# Designing a minibinder against SufU

An arginine on a helix of SufU, the zinc-dependent sulfurtransferase of Bacillus subtilis, gives this site its character: it offers a binder a charge, a long flank to lean on and an accessible backbone. Our binder has 72 residues in three helices. All structures and binding outcomes here are computed, and none has been measured.

Target sequence: MSFNANLDTLYRQVIMDHYKNPRNKGVLNDSIVVDMNNPTCGDRIRLTMKLDGDIVEDAKFEGEGCSISMASASMMTQAIKGKDIETALSMSKIFSDMMQGKEYDDSIDLGDIEALQGVSKFPARIKCATLSWKALEKGVAKEEGGN

Starting binder: MTEKEIEETAELLLSLWMLESGAYEEPQKHRDATDADLYRVVAAEIKAFGISPEDGKRVIRRMLELFRELLQ

Predicted structure:
């Protein structure tokens, strides 16, 4: 018997790897804290970030939800660590375009995030994939609103 | 919906169900999956696609048939 599910809409191996082996799972002390939830499907995320100037020095997440939302948080935290805030926000914009099925700037290396491209075909799951990125944007906005 | 549309939608939504249920990793654990098990995962998509309740049942039944073929 072959379980050849040539269902290539979702890059399932990469998504499941991040779901089962999440990168940056945890909570940072003395950090920027953002709590976000998607009440439609019950996804919940806590993003904690430390900035060094305009560099994302560290980022971790905890939460619960569908495999898409948790994998997205794992991929997002992995991608933004060590990047400046402008680059992290550009990645968020590119991901938003990807989820809308638009052409997006492929000159920025998104790493494993590209495995979520097929989520655009599941309208009710787009919010699952974007939850962590909205947390990032909110966290950055909190810091920029200081002073 | 046409039979082609049912088939294409069922293939699409089966991929989502297999991801979310864990059936990609442990398909035999889900051999007794029911229409309700599938619907619970993909109901929001069926609604978002504007699929009637009647056609939604056809899609779900076809998803289950496709999954059982994969188990063989």
């Amino acid at each position: 018997m072959s379980f050849n599910a040539n269902l290539d809409t979702l890059y399932r191996q990469v998504i499941m790897d991040h779901y089962k082996n999440p990168r940056n799972k945890g909570v940072l002390n003395d950090s920027i804290v953002v709590d976000m939830n998607n009440p439609t499907c019950g996804d919940r995320i806590r993003l904690t970030m430390k900035l060094d100037g305009d560099i994302v020095e560290d980022a971790k997440f905890e939460g619960e939800g569908c495999s898409i939302s948790m994998a997205s948080a794992s991929m997002m935290t992995q991608a933004i660590k060590g990047k400046d805030i402008e680059t992290a926000l550009s990645m968020s914009k590119i991901f938003s375009d990807m989820m809308q099925g638009k052409e997006y700037d492929d000159s920025i290396d998104l790493g494993d995030i590209e495995a979520l491209q097929g989520v655009s075909k599941f309208p009710a799951r787009i919010k699952c994939a974007t939850l962590s990125w909205k947390a990032l944007e909110k966290g950055v906005a909190k810091e920029e609103g200081g002073n | 919906m046409t039979e082609k549309e049912i088939e294409e939608t069922a293939e699409l939504l089966l991929s989502l169900w297999m991801l979310e249920s864990g059936a990609y990793e442990e398909p035999q654990k889900h051999r007794d999956a029911t229409d309700a098990d599938l619907y619970r995962v993909v109901a929001a998509e069926i609604k978002a696609f504007g699929i009637s309740p009647e056609d939604g049942k056809r899609v779900i039944r076809r998803m289950l048939e496709l999954f059982r073929e994969l188990l063989q």

That arginine is target R125. Binder helix 1 meets it with L16 and E20, while helix 2 runs past target F122, P123 and A124. Each design makes swaps in the baseline, the best binder so far.

## Design 1

M18->F changes a helix 1 residue with no lasting target contact, and A44->V a helix 2 residue that grazes target A124. Predicted binding is judged equivalent, so the baseline stays. F18 now rests on target L7 and V44 on A124, but binder L19 loses target R12 and M16, so gains and losses may cancel.

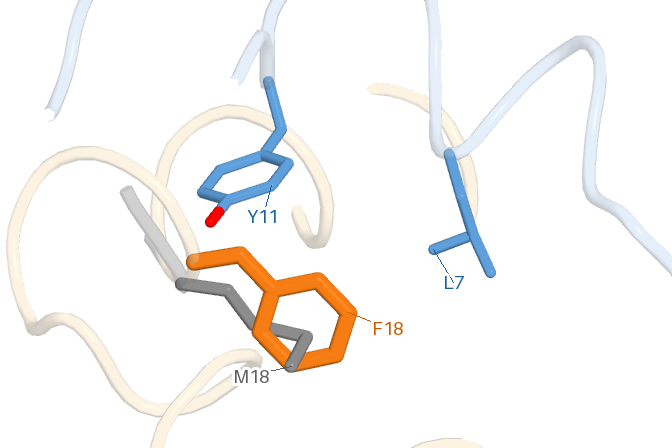
M18->F near target L7 and Y11, with the old side chain gray, the new one orange and target residues blue. Dashes in these pictures mark polar contacts in a single prediction; the text goes by what most predictions agree on, which may be fewer bonds.

## Design 2

L16->W enlarges a helix 1 leucine lying against target F122 and R125. Y24->D replaces a loop tyrosine resting on target R12, and L70->A trims a helix 3 residue that brushes the target's N-terminus. With these swaps, the binder is predicted to bind far less avidly, and they are dropped. No reliable complex emerges. Tryptophan may be too bulky here, though its effect is not isolated.

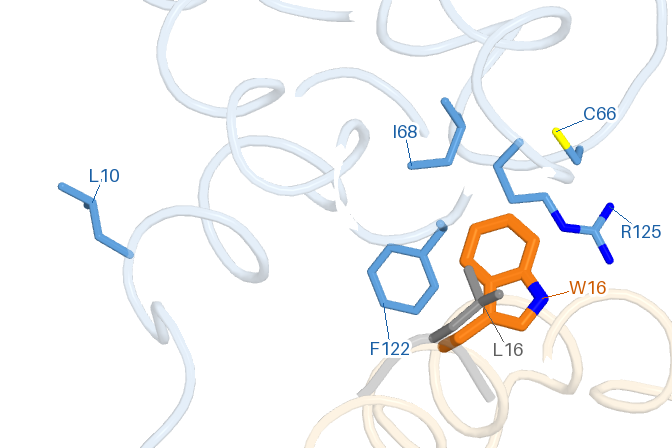
L16->W among target L10, C66, I68, F122 and R125.

## Design 3

Y24->D again replaces the tyrosine against target R12, now with H30->F at a loop position off the interface. Here the pair raises predicted binding and becomes the baseline. D24 stays against R12 and adds a salt bridge, while F30 finds no partner, so charge pairing is the likelier explanation. Design 2's loss therefore probably came from its other swaps.

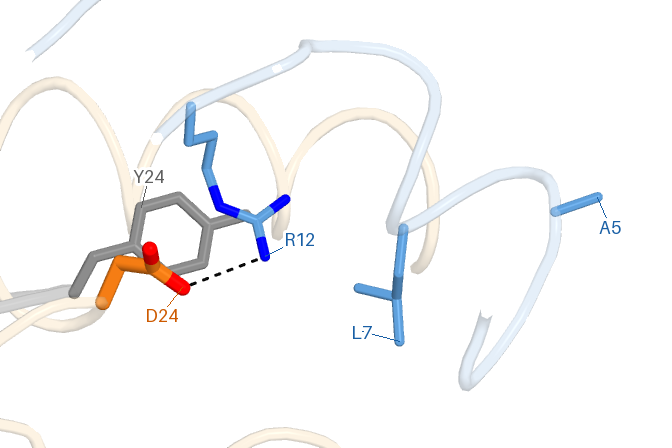
Y24->D beside target A5, L7 and R12.

## Design 4

S15->D puts a charge where helix 1 touches target L7, and L66->R changes a helix 3 residue with no stable contact. Affinity is expected to decrease sharply, so neither is kept. D15 hydrogen-bonds to the backbone of target T9 and L10 and pairs with R12, while R66 skims target N4 and N6. Binder E11, however, loses its hydrogen bonds to those asparagines. That loss, or the cost of burying a carboxylate, may outweigh the new bonds.

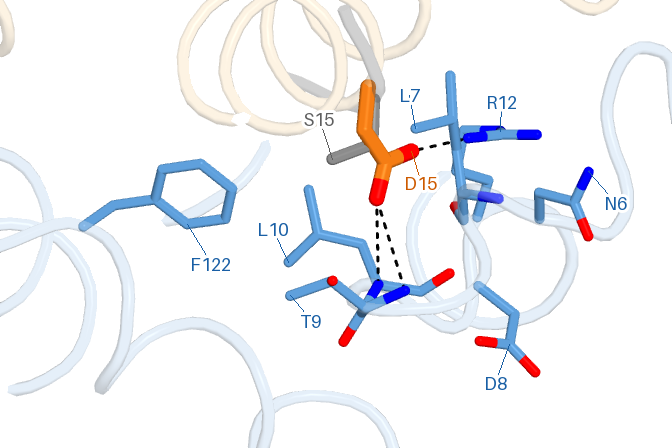
S15->D with target L7, T9, L10 and R12.

## Design 5

Q28->Y in the loop and A36->E in helix 2 alter residues off the interface, while F49->K replaces a helix 2 ring lying on target P123. This variant shows stronger predicted binding, and all three swaps enter the baseline. K49 keeps the proline contact and hydrogen-bonds to the backbone of target K121. Lysine's greasy stem and polar tip plausibly suit this spot, although Y28 and E36, still without partners, could contribute indirectly.

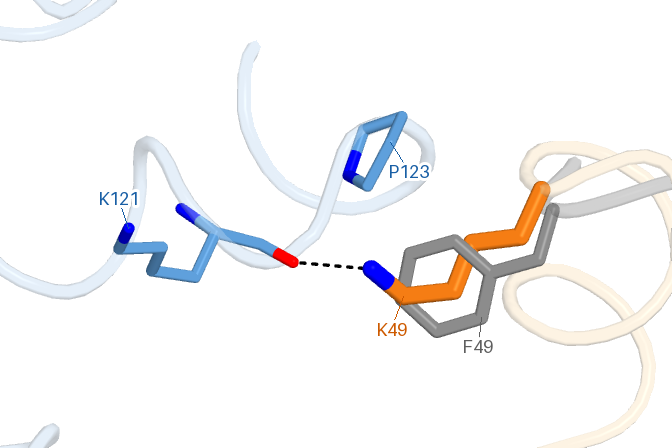
F49->K beside target K121 and P123.

## Design 6

G56->A and I60->V alter helix 3 residues that do not engage the target. The pair seems inconsequential for predicted binding, and the baseline stands. Neither new side chain engages SufU either, which probably explains the indifference.

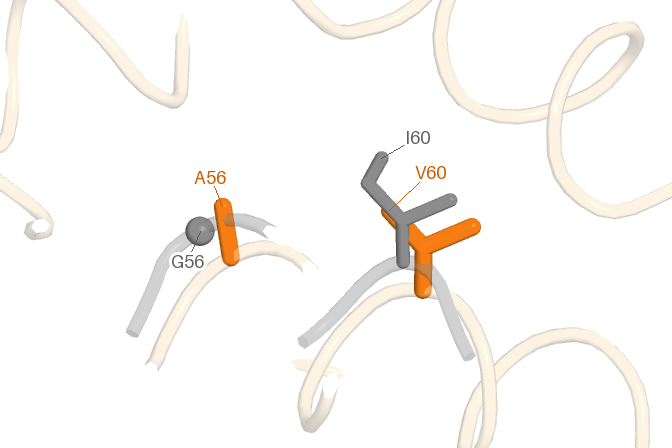
G56->A and I60->V, with no target residue near enough to draw.

## Design 7

E11->S shortens a helix 1 residue hydrogen-bonded to target N6, and A44->L enlarges the alanine grazing target A124. Computed binding comes out equivalent, so neither is carried forward. S11 hydrogen-bonds to target N4 instead, apparently a fair trade, and L44 still only brushes A124.

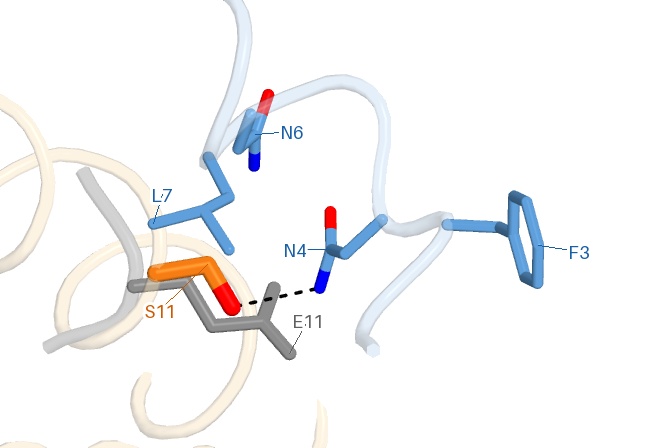
E11->S near target F3, N4, N6 and L7.

## Design 8

L16->D replaces the leucine against target L10, F122 and R125, and L19->F its helix 1 neighbor against target R12, I15 and I68. K49->Q changes the lysine at target K121 and P123. The binder is expected to bind far less avidly, and the swaps are discarded. The model cannot place it with confidence. I suspect the charge in a hydrophobic seat at position 16, but either companion could share the blame.

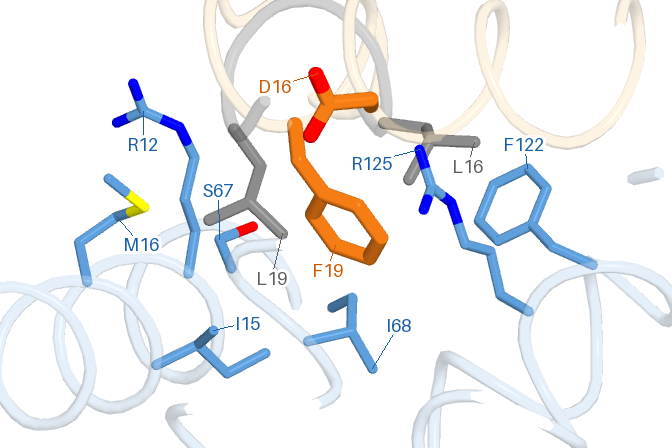
L19->F and L16->D among target R12, I15, I68, F122 and R125.

## Design 9

In helix 1, L12->E changes a leucine touching target T9, K121 and F122, and E20->D shortens the acid bonded to target S67 and R125. Here the swaps keep modelled binding steady, and the baseline is unchanged. D20 retains the hydrogen bond and salt bridge, and E12 still lies against K121 and F122, so the essential contacts seem to survive.

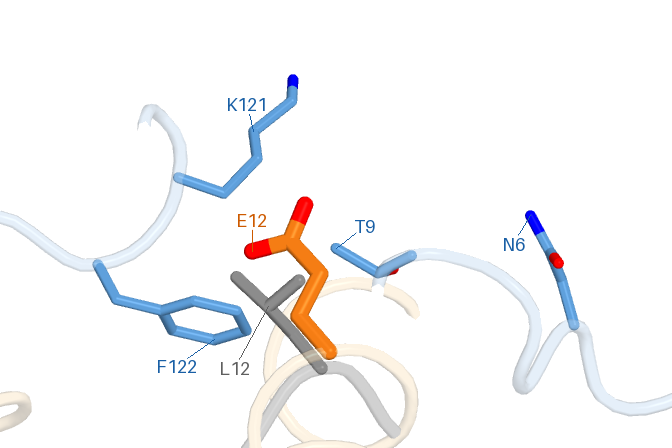
L12->E beside target N6, T9, K121 and F122.

## Design 10

D35->E in helix 2 joins G56->A and I60->V, all at positions without lasting target contact. Predicted affinity stays put, and so does the baseline. The new residues also remain off the interface, consistent with design 6.

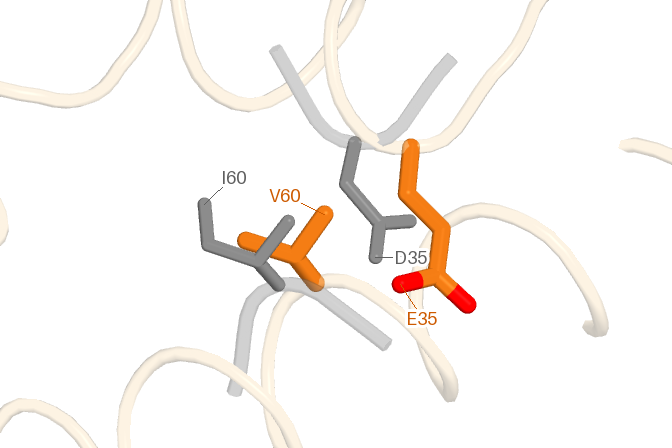
D35->E and I60->V, with no target residue within drawing range.

## Design 11

S15->D revisits the serine on target L7, while D24->E and E25->D resize the loop acids paired with target R12 and K20, respectively. The variant is predicted to show weaker binding than the baseline and is set aside. Both salt bridges persist, and D15 again bonds to the target backbone and R12, while binder E11 again loses its hydrogen bond to target N6. The echo of design 4 casts suspicion on D15, though it is never tested alone.

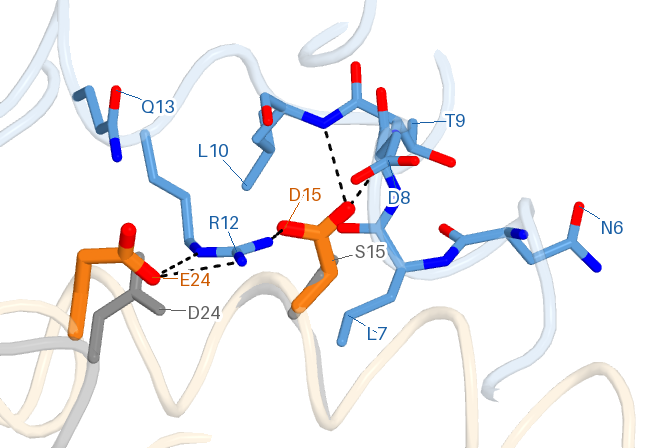
S15->D and D24->E along the target stretch from N6 to Q13, including R12.

## Design 12

L19->D puts an acid in place of the leucine on target R12, I15 and I68, and E25->W replaces the loop's partner for target K20. In the prediction, the pair seems highly unfavorable to binding and is dropped. There is no dependable structure to inspect, but giving up both a hydrophobic contact and a salt bridge is a plausible cause.

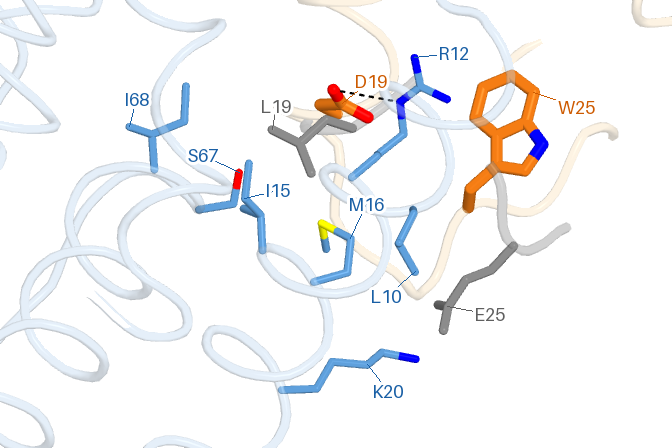
L19->D and E25->W with target R12, I15, M16, K20 and I68.

## Design 13

E25->Y also replaces the acid facing target K20. E45->K reverses the charge of a helix 2 residue that touches target F122 and hydrogen-bonds to the backbone of A124 and R125. Predicted binding is judged far worse, and the baseline holds. The binder's placement is uncertain. Lysine cannot accept hydrogen bonds from backbone amides as glutamate can, which may matter alongside the missing acid at 25.

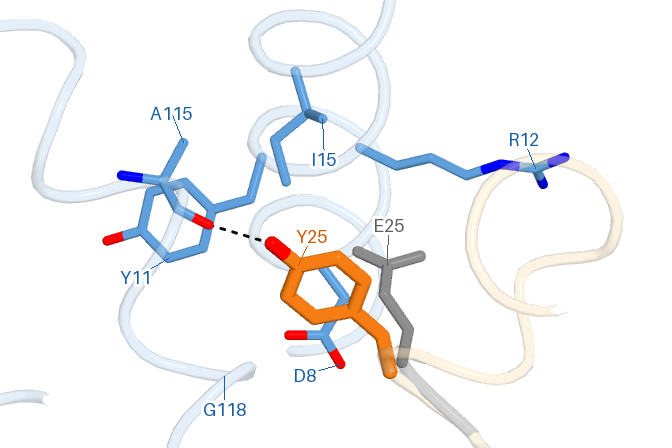
E25->Y, with the old binder laid onto the new pose, near target D8, Y11, R12 and I15.

## Design 14

L13->F changes a helix 1 leucine resting on target F122, and D35->E returns off the interface. With these swaps, the binder is predicted to bind more avidly, and both are kept. D35->E made no evident difference in design 10, which hints at F13. Yet F13 only grazes F122, so the contacts do not explain the gain.

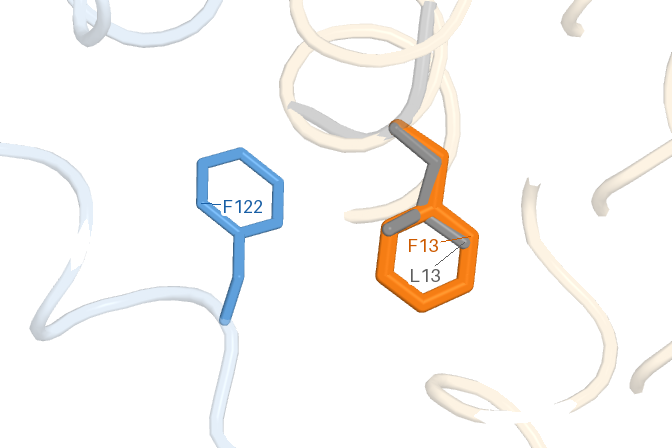
L13->F beside target F122.

## The final binder

Design 14 is the best overall, with a confidently modelled interface and predicted binding far better than the start. It carries L13->F, Y24->D, Q28->Y, H30->F, D35->E, A36->E and F49->K.

Final binder: MTEKEIEETAELFLSLWMLESGADEEPYKFRDATEEDLYRVVAAEIKAKGISPEDGKRVIRRMLELFRELLQ

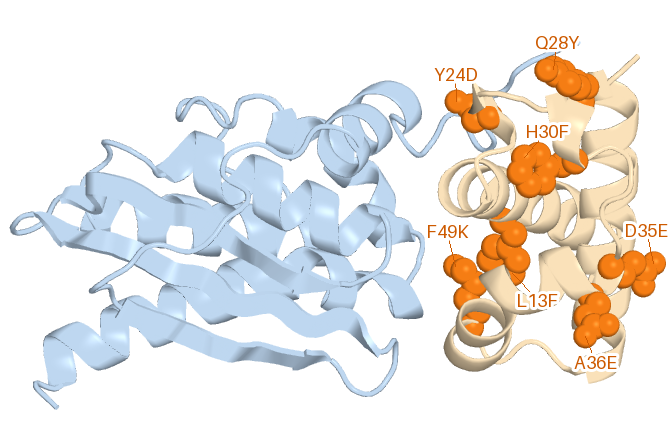
The final complex, with the target pale blue, the binder pale orange and side chains that differ from the start as orange spheres.

## What SufU wants from a binder

The predictions favor a hydrophobic center on helix 1, with binder L16 against target L10, F122 and R125, and binder L19 against target I15 and I68. Around it, they favor acids facing the target's basic residues: glutamate or aspartate at binder position 20 for R125, D24 for R12 and E25 for K20. On helix 2, binder E45 and K49 supply hydrogen bonds to the target backbone between K121 and R125. Binder positions 11, 12, 18 and 44 appear tolerant.

The warnings all come from combined swaps. They argue against acids or large aromatics at binder positions 16 and 19, aromatics at 25, lysine at 45 and aspartate at 15, however attractive its new hydrogen bonds look.